Nanobody variants against a Kangiella Mth938-like protein

The surface this nanobody covers is a loop and neighbouring helix, with exposed aromatic and aliphatic side chains bordered by polar and charged ones. It belongs to an Mth938-like domain-containing protein from an unclassified Kangiella. Every structure and outcome here is a computed view of the interface, not a laboratory measurement.

Target sequence: MNSYDNSKIIINGVSYSEPIAINGEKIITNSAIPAIKDMSIKDLKSLGFSDYEVVLLGTGNTLEFPDWELVEEAQCLGTPLEIMNTGAACRTFAILAGEGRKVLAILQP

Starting nanobody: QVQLQESGGGLVQAGGSLRLSCAASGRTSRNLIMAWFRQTPGKEREFVAAIYMRPGTTLYADSVKGRLTISRGNAKNTVSLQMNVLKPDDTAVYYCAALQFRGGDLIEYWGQGTQVTVSS

A model of the two together, with the target as the first chain:
């Protein structure tokens, strides 16, 4: 029941216009999730990203490229980011969570 | 300033394979991202694939995932796009791009494009 429409993230019928994170169990709504250009490894660690098998980063309506250091640091810590637009991230999350995979999705509206 | 040279385009039958290459020269940084975009007449340029040249992280558009593969080439600052199971819908001009971060901004450099035509 996850989708992305008109720069809004829709989870179980509830609309979010701010960045959120989701896993298979809950929604982590937090205004502390920065824009893609400002995101650092500390932000990922605060979400417990290394506890997950797959970490999806949805960059909003169009694909945005996170800073090189973030991508490198996540990979060095053993949990590389899967970067895509938010619509693709919602679709990928639904598939992976439905397969029982331990997945985190960090979604920009 | 960065200069890009694409190669490898051409005509191929549906179901076939093609490998595009791109080399970047000039003033590149360690924070280089190389990417492929494509464009059909009358439509906007569409993202296809990108790779962070270090550490090698790749990104793909949904429409090409599983069929197209971006990888680093043998020479410095080169990438290739391996295109498998090609469909007529993949017909487009394919553009190589170099993307570099400068003071928090992402600066884009574009190649001239190479035509890929997939016949049925």
């Amino acid at each position: 029941m996850n989708s992305y429409d008109n720069s809004k993230i829709i989870i179980n019928g509830v609309s979010y216009s701010e960045p959120i994170a989701i896993n298979g169990e809950k929604i982590i709504t937090n205004s502390a999730i920065p824009a893609i250009k400002d995101m650092s490894i500390k932000d990922l660690k605060s979400l417990g990203f290394s506890d997950y098998e797959v970490v999806l980063l949805g960059t909003g309506n169009t694909l945005e490229f996170p800073d090189w250091e973030l991508v490198e640091e996540a990979q060095c810590l053993g949990t590389p980011l899967e970067i895509m637009n938010t619509g693709a991230a919602c679709r990928t999350f639904a598939i992976l969570a439905g397969e029982g995979r331990k997945v985190l999705a960090i979604l920009q509206p | 300033q960065v200069q890009l040279q694409e190669s490898g385009g051409g005509l191929v039958q549906a179901g076939g394979s093609l490998r595009l290459s791109c080399a970047a020269s000039g003033r590149t940084s360690r924070n280089l991202i190389m990417a492929w975009f494509r464009q059909t007449p009358g439509k906007e340029r569409e993202f296809v694939a990108a790779i962070y040249m270090r550490p090698g992280t790749t990104l793909y558009a949904d429409s090409v995932k599983g069929r197209l593969t971006i990888s680093r080439g043998n020479a410095k600052n080169t990438v290739s796009l391996q295109m498998n199971v090609l469909k007529p819908d993949d017909t487009a001009v394919y553009y190589c791009a170099a993307l570099q971060f400068r003071g928090g901004d992402l600066i884009e450099y574009w190649g001239q494009g190479t035509q890929v035509t997939v016949s049925s």

Numbering is sequential along each chain, with no antibody scheme. At the start, binder Ile33, Ala50, Tyr52, Leu59, Leu99, Phe101 and Leu106 surround target Phe65. CDR2 also lies along the target helix bearing Trp68, Val71, Glu72 and Gln75. Each variant is built on the baseline, the best design so far, and its swaps carry forward only if it becomes the new baseline.

Predicted binding after P55E is worse than that of the baseline. In CDR2, Pro55 rests against target Val71, Glu72 and Gln75, with a backbone hydrogen bond to Gln75. The variant has no reliable placement on the target, possibly because the new carboxylate would sit near the like charge of target Glu72.

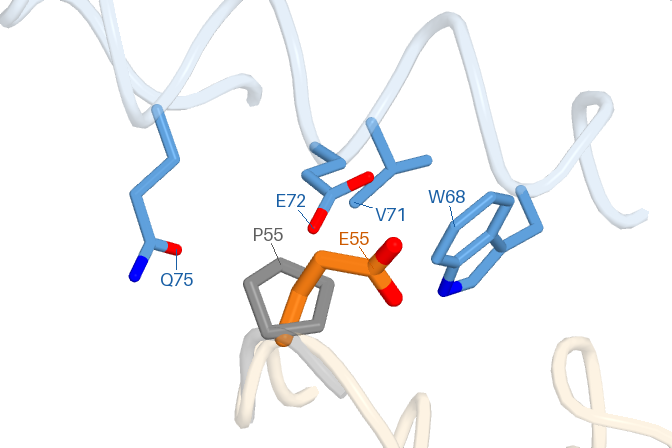
P55E overlaid on the earlier pose, with the old side chain gray, the new one orange, and target Trp68, Val71, Glu72 and Gln75 blue. In every panel, a dashed line is a polar contact in that particular model; a bond that most other predictions lack is treated as absent in the text.

Y52H/F101Y pushes predicted binding sharply downward. Tyr52 in CDR2 contacts target Phe65, Trp68 and Val71 and hydrogen-bonds to the Pro66 backbone, while Phe101 in CDR3 lies along target Phe65, Pro66 and Asp67. No convincing complex emerges. The smaller, more polar histidine may fill the tyrosine site poorly, though the pair does not separate the swaps.

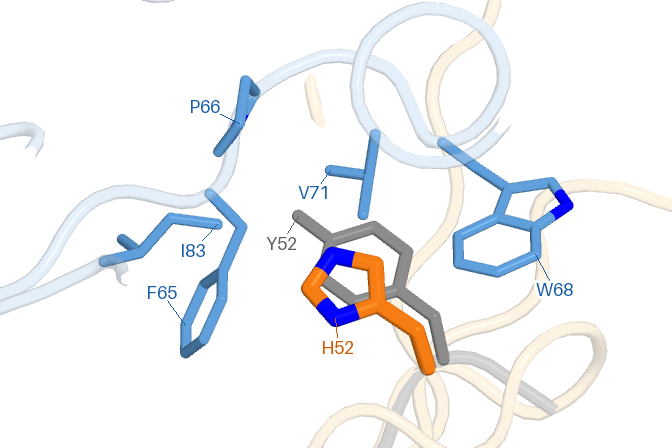
Y52H beside target Phe65, Pro66, Trp68 and Val71.

In modelled binding, A50E/F101W is a long step backward. Binder Ala50 sits against target Phe65, as does binder Phe101, and the variant's position is uncertain. Glutamate would probably bury a charge beside that ring, and tryptophan may crowd the target loop.

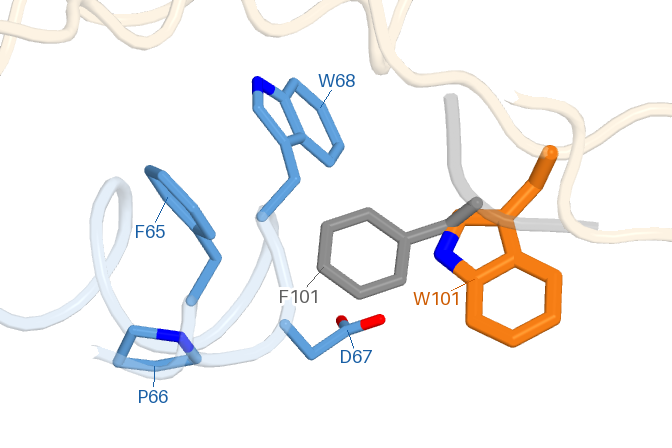
F101W overlaid on the earlier pose, near target Phe65 through Trp68.

Modelling suggests that with P55S/F101Y the binder roughly retains its affinity. Its Ser55 only grazes target Val71 and Gln75, and its Tyr52 loses contact with target Phe65. Binder Tyr101, however, keeps the packing on target Pro66 and Asp67 and hydrogen-bonds to the Phe65 backbone. Gains and losses may cancel, and the starting design remains the baseline.

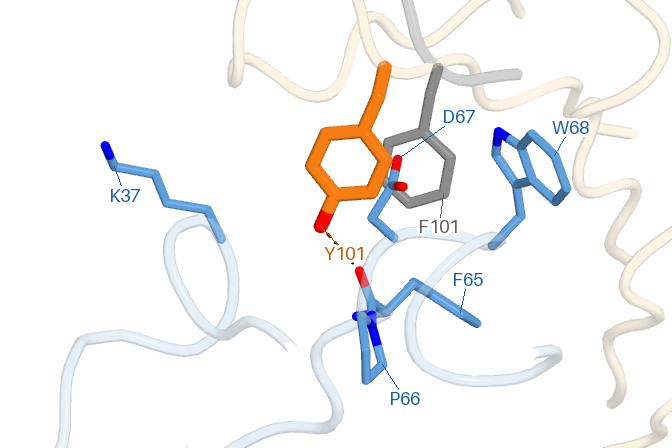
F101Y with target Lys37 and Phe65 through Trp68.

With R54Y, the nanobody is expected to bind much less readily. Arg54 in CDR2 lies against target Trp68, makes a backbone hydrogen bond to it and forms a salt bridge with target Glu72. Tyrosine cannot supply that positive charge, which may be why the variant finds no settled position.

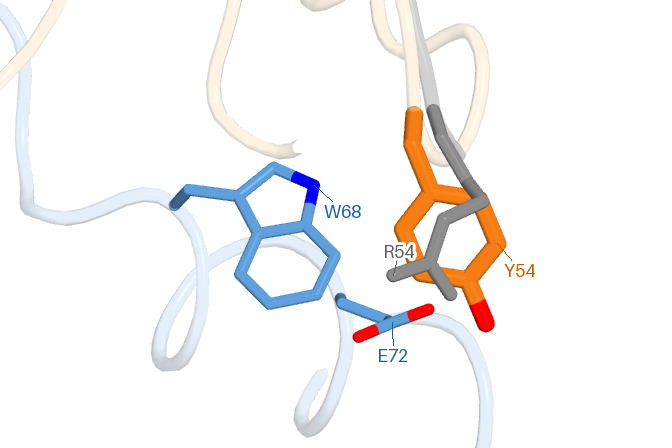
R54Y overlaid on the earlier pose, near target Trp68 and Glu72.

Computed binding after I33V/P55S is better than that of the baseline. Val33 in CDR1, a carbon shorter than isoleucine, still reaches target Phe65. Binder Ser55 gives up proline's packing but keeps the backbone hydrogen bond to target Gln75, and binder Phe101 gains contact with target Trp68. Smaller side chains may let the loops settle better, although neither swap can be credited alone. This variant becomes the baseline.

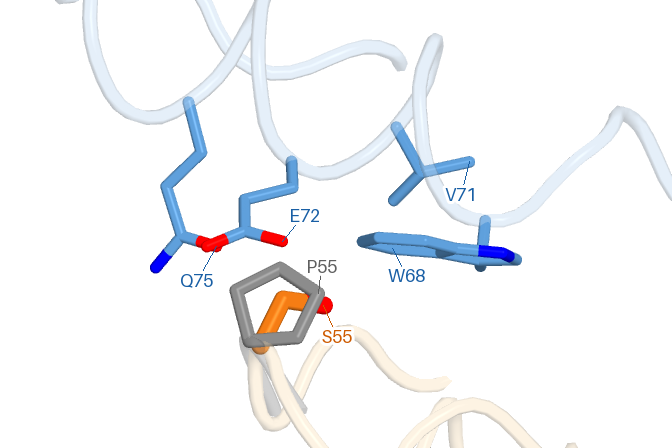
P55S beside target Trp68, Val71, Glu72 and Gln75.

L59Y/F101W drives predicted binding far down. Leu59 in CDR2 fits against target Leu63, Phe65 and Ile83, and binder Phe101 now spans target Phe65 through Trp68. Both swaps add bulk at occupied sites, so crowding is a plausible reason why the variant cannot be placed with confidence.

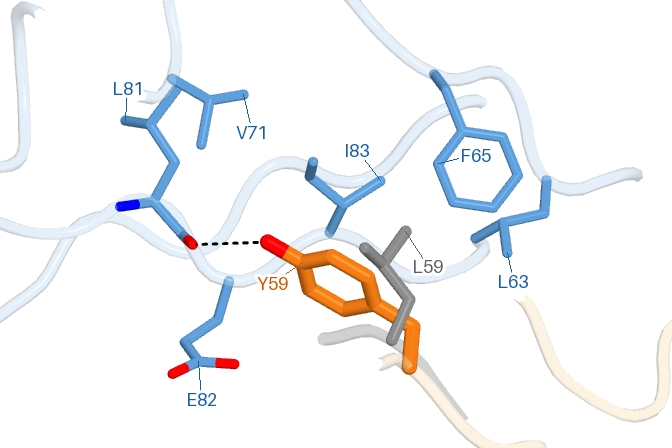
L59Y among target Leu63, Phe65, Leu81 and Ile83.

For predicted binding, Y52D is a major setback. Binder Tyr52 packs against target Phe65, Pro66, Trp68 and Val71 and bonds to the Pro66 backbone. Aspartate yields no dependable pose. It is probably too short to replace those contacts, and it brings a charge to a largely nonpolar site.

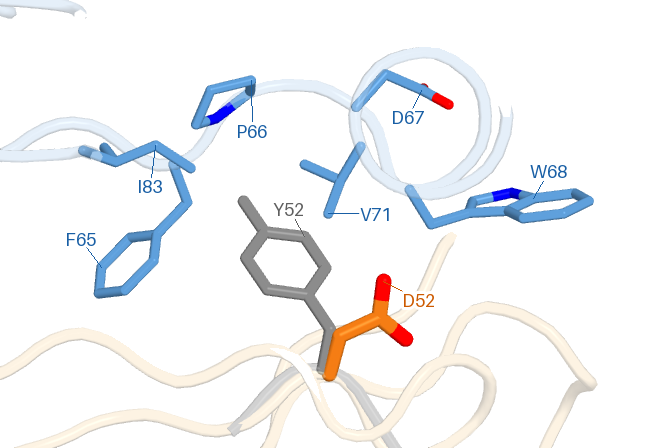
Y52D overlaid on the earlier pose, near target Phe65, Pro66, Trp68 and Val71.

Modelling indicates that with N31G the binder gains affinity. Asn31 in CDR1 leans on target Trp68, whereas glycine hardly reaches it and binder Arg30 comes to rest on the ring instead. Losing the side chain, or gaining backbone freedom, may let the loop present its long arginine to the indole. The swap joins the baseline.

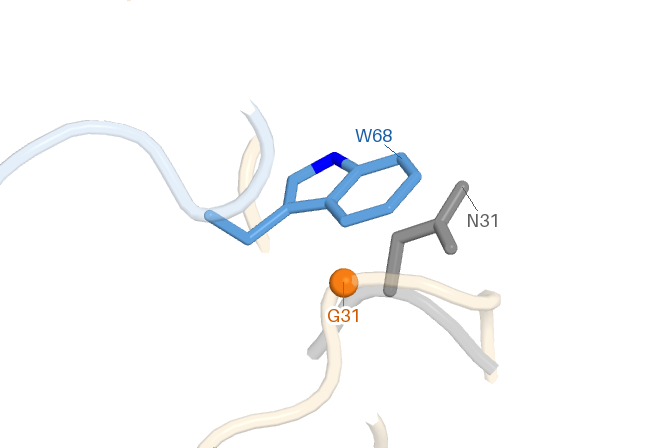
N31G next to target Trp68.

Carrying R30F/L106W, the nanobody is predicted to bind far less readily. The swaps replace binder Arg30, on target Trp68, and CDR3 Leu106, on target Phe65, and leave the complex poorly defined. Large rigid rings may not fit where the more adaptable side chains do, even facing aromatic partners.

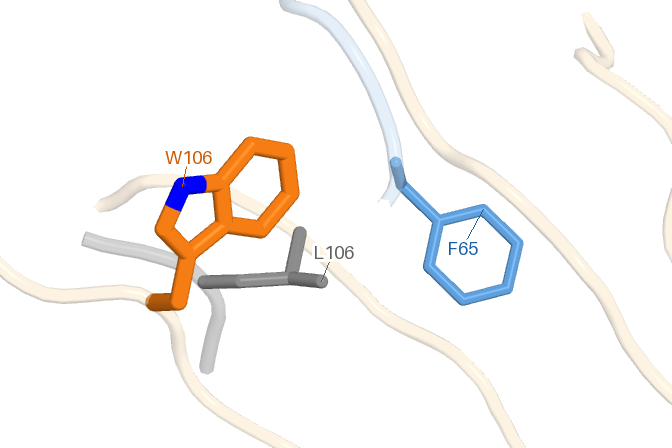
L106W overlaid on the earlier pose, near target Phe65.

Expected binding after S55M/L99D is far worse than that of the baseline. Binder Ser55 only brushes the target helix in this baseline, while Leu99 in CDR3 contacts target Phe65. The variant has no trustworthy pose. Aspartate beside that ring is a likely liability, but the longer methionine may contribute.

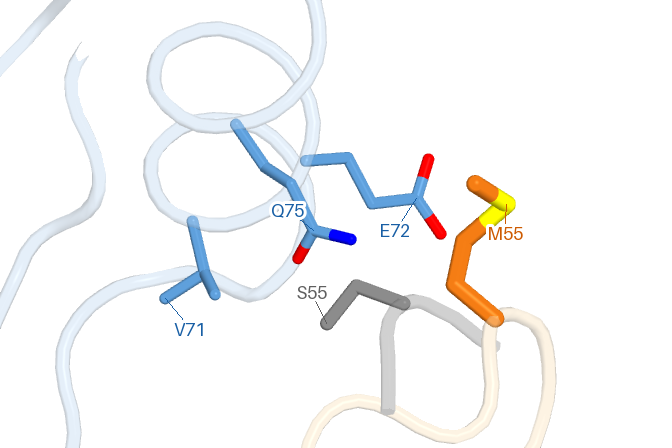
S55M facing target Val71, Glu72 and Gln75.

T57I/F101L sends computed binding steeply downward. In CDR2, Ile57 keeps threonine's contact with target Val71 and adds Gln75. Binder Leu101, however, touches only target Phe65, giving up Pro66, Asp67 and Trp68, and binder Leu106 also comes off target Phe65. The lost CDR3 coverage plausibly outweighs the added helix contact.

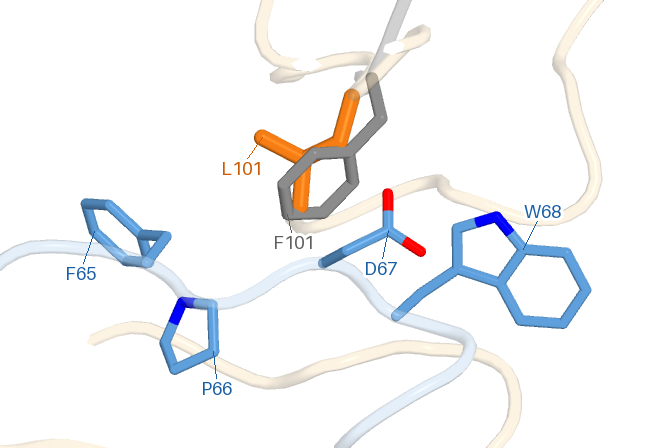
F101L beside target Phe65, Pro66, Asp67 and Trp68.

In terms of modelled binding, S55D/L59F is a large loss. Binder Ser55 lies lightly by target Val71, Glu72 and Gln75, and binder Leu59 meets target Phe65 and Ile83. No clear arrangement survives the swaps. Aspartate may repel target Glu72, and phenylalanine may be too broad for the leucine site.

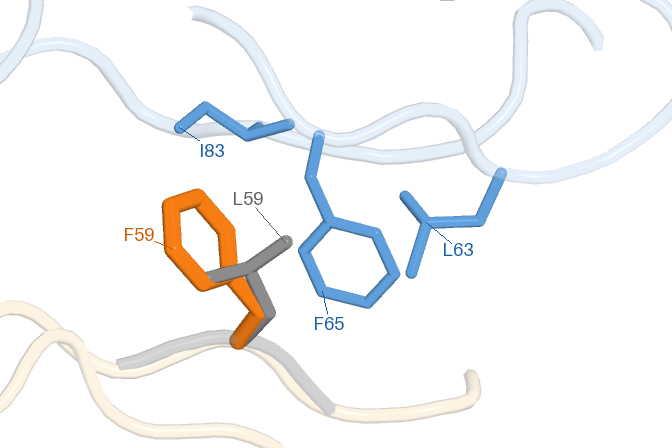
L59F overlaid on the earlier pose, near target Leu63, Phe65 and Ile83.

Modelling suggests that with Y52H/S55T the binder loses much of its affinity. Its Tyr52 bonds to the target Pro66 backbone and nestles among Phe65, Pro66, Trp68, Val71 and Ile83, while its Ser55 makes only glancing contact. The pose is unresolved, as in the earlier His52 variant, which casts suspicion on histidine without clearing threonine.

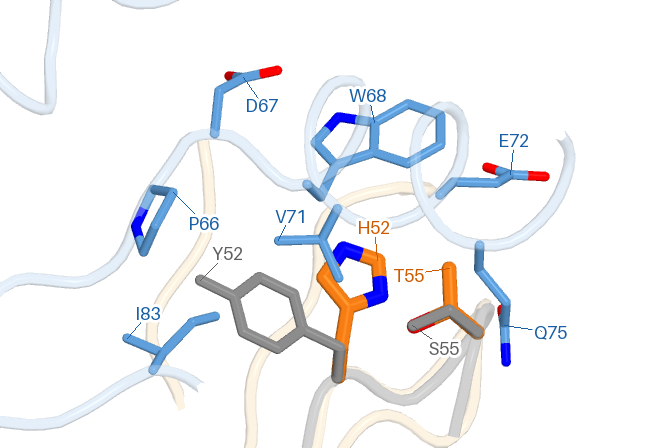
Y52H/S55T overlaid on the earlier pose, near target Pro66, Trp68, Val71 and Gln75.

With G31V/L99M, the nanobody is expected to engage the target far less readily. Binder Gly31 skims target Trp68 and binder Leu99 packs against target Phe65, but the variant cannot be placed reliably. Valine may restrict the CDR1 backbone, or methionine may fail to reproduce leucine's branched shape.

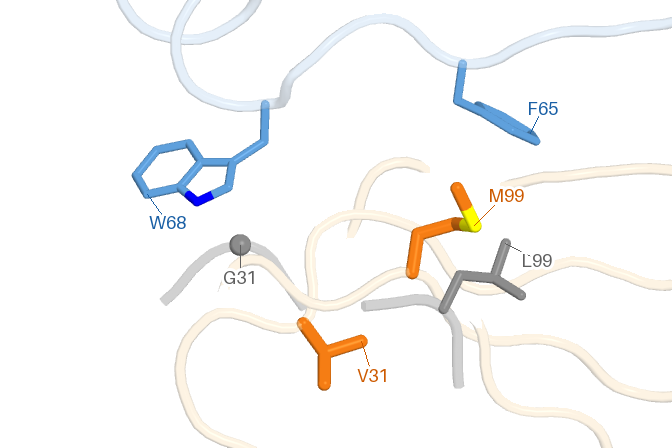
G31V/L99M with target Phe65 and Trp68.

Predicted binding after T28I/L106I is better than that of the baseline. Position 28 in CDR1 makes no lasting target contact as either residue. Binder Ile106 only grazes target Phe65, where leucine packs against it, and binder Phe101 also loses contact with that ring. The contacts do not explain the gain. Both swaps enter the baseline.

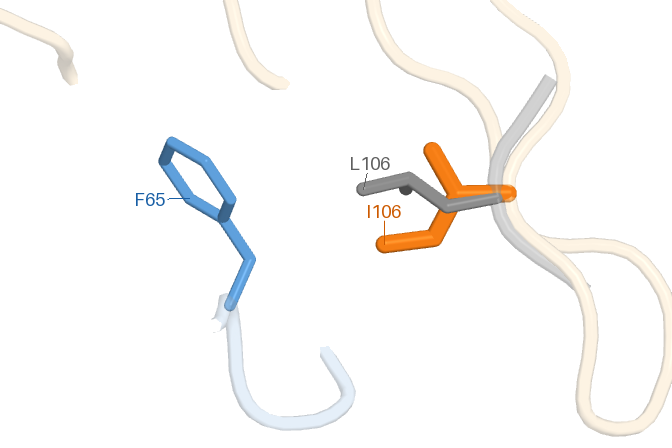
L106I next to target Phe65.

G31W/S55Y pushes modelled binding a long way down. Binder Gly31 sits just at the edge of target Trp68, and binder Ser55 makes a backbone hydrogen bond to target Gln75. With large aromatics at both positions no firm pose appears, perhaps because there is too little room beside the helix.

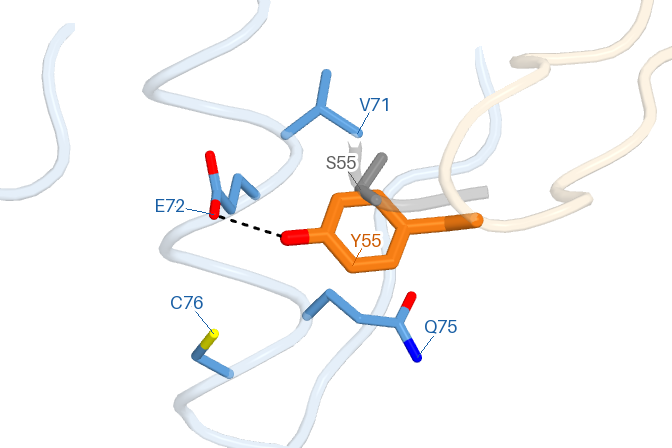
S55Y beside target Val71, Glu72, Gln75 and Cys76.

In computed binding, Y52F/F101I is a big step backward. The nanobody adopts a different pose, with its Phe52 against target Val54, Leu56, Glu82, Thr92 and Leu96. Its Ile101 has no consistent contact, whereas phenylalanine covers target Pro66, Asp67 and Trp68. Losing that ring along with the tyrosine hydroxyl, the likely donor to the target Pro66 backbone, may unseat the original pose.

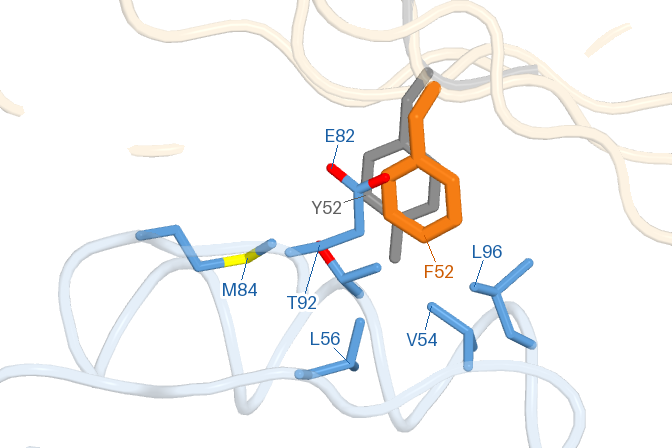
Y52F with the old binder overlaid on the new pose, near target Val54, Leu56, Glu82, Thr92 and Leu96.

Modelling indicates that with V33F/L59F the binder loses a great deal of affinity. Its Val33 and Leu59 both contact target Phe65, the latter also reaching target Leu63 and Ile83. The variant's placement is doubtful, and the added rings probably overfill this space.

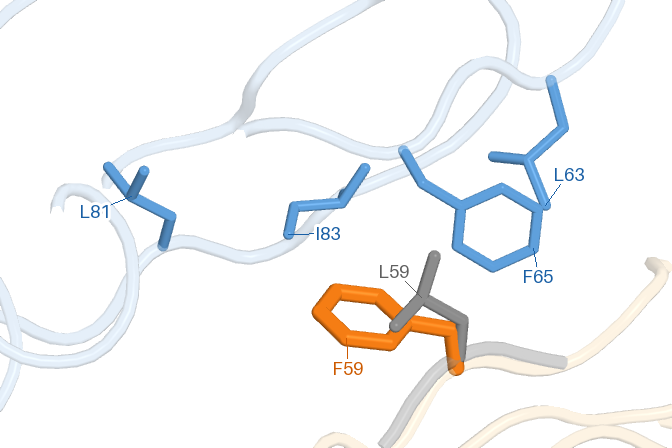
L59F overlaid on the earlier pose, near target Leu63, Phe65, Leu81 and Ile83.

The best design overall carries T28I/N31G/I33V/P55S/L106I. It is predicted to bind far better than the start, and its interface is modelled with confidence.

Final sequence: QVQLQESGGGLVQAGGSLRLSCAASGRISRGLVMAWFRQTPGKEREFVAAIYMRSGTTLYADSVKGRLTISRGNAKNTVSLQMNVLKPDDTAVYYCAALQFRGGDIIEYWGQGTQVTVSS

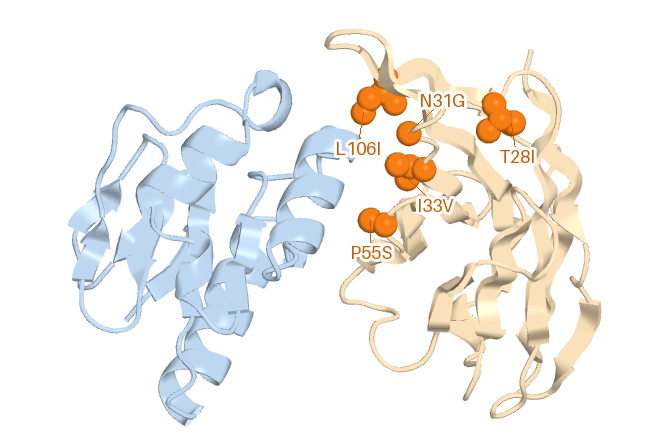
The final complex, with the target pale blue, the binder pale orange and side chains that differ from the start as orange spheres.

On this target, the predictions favor compact nonpolar side chains around target Phe65, supplied by binder Val33, Ala50, Leu59 and Leu99. They favor tyrosine at binder position 52, for packing and a hydrogen bond to the target Pro66 backbone, and phenylalanine at 101 along the target loop, where tyrosine also appears tolerated. Binder Arg54 pairs with target Glu72 and joins binder Arg30 on target Trp68, while small residues suit binder positions 31 and 55. Framework Phe47 contacts target Leu63 and Phe65, and framework Asp62 pairs with target Arg91, though neither is varied. Isoleucines at binder positions 28 and 106 are favored together, for reasons that remain unclear.

The predictions disfavor replacing binder Tyr52 or Arg54, putting acidic side chains near target Phe65 or Glu72, exchanging binder Phe101 for an aliphatic residue or tryptophan, and adding bulky rings around target Phe65 and Trp68. Much of this rests on paired swaps, so the overall pattern is firmer than the case against any one member of a pair.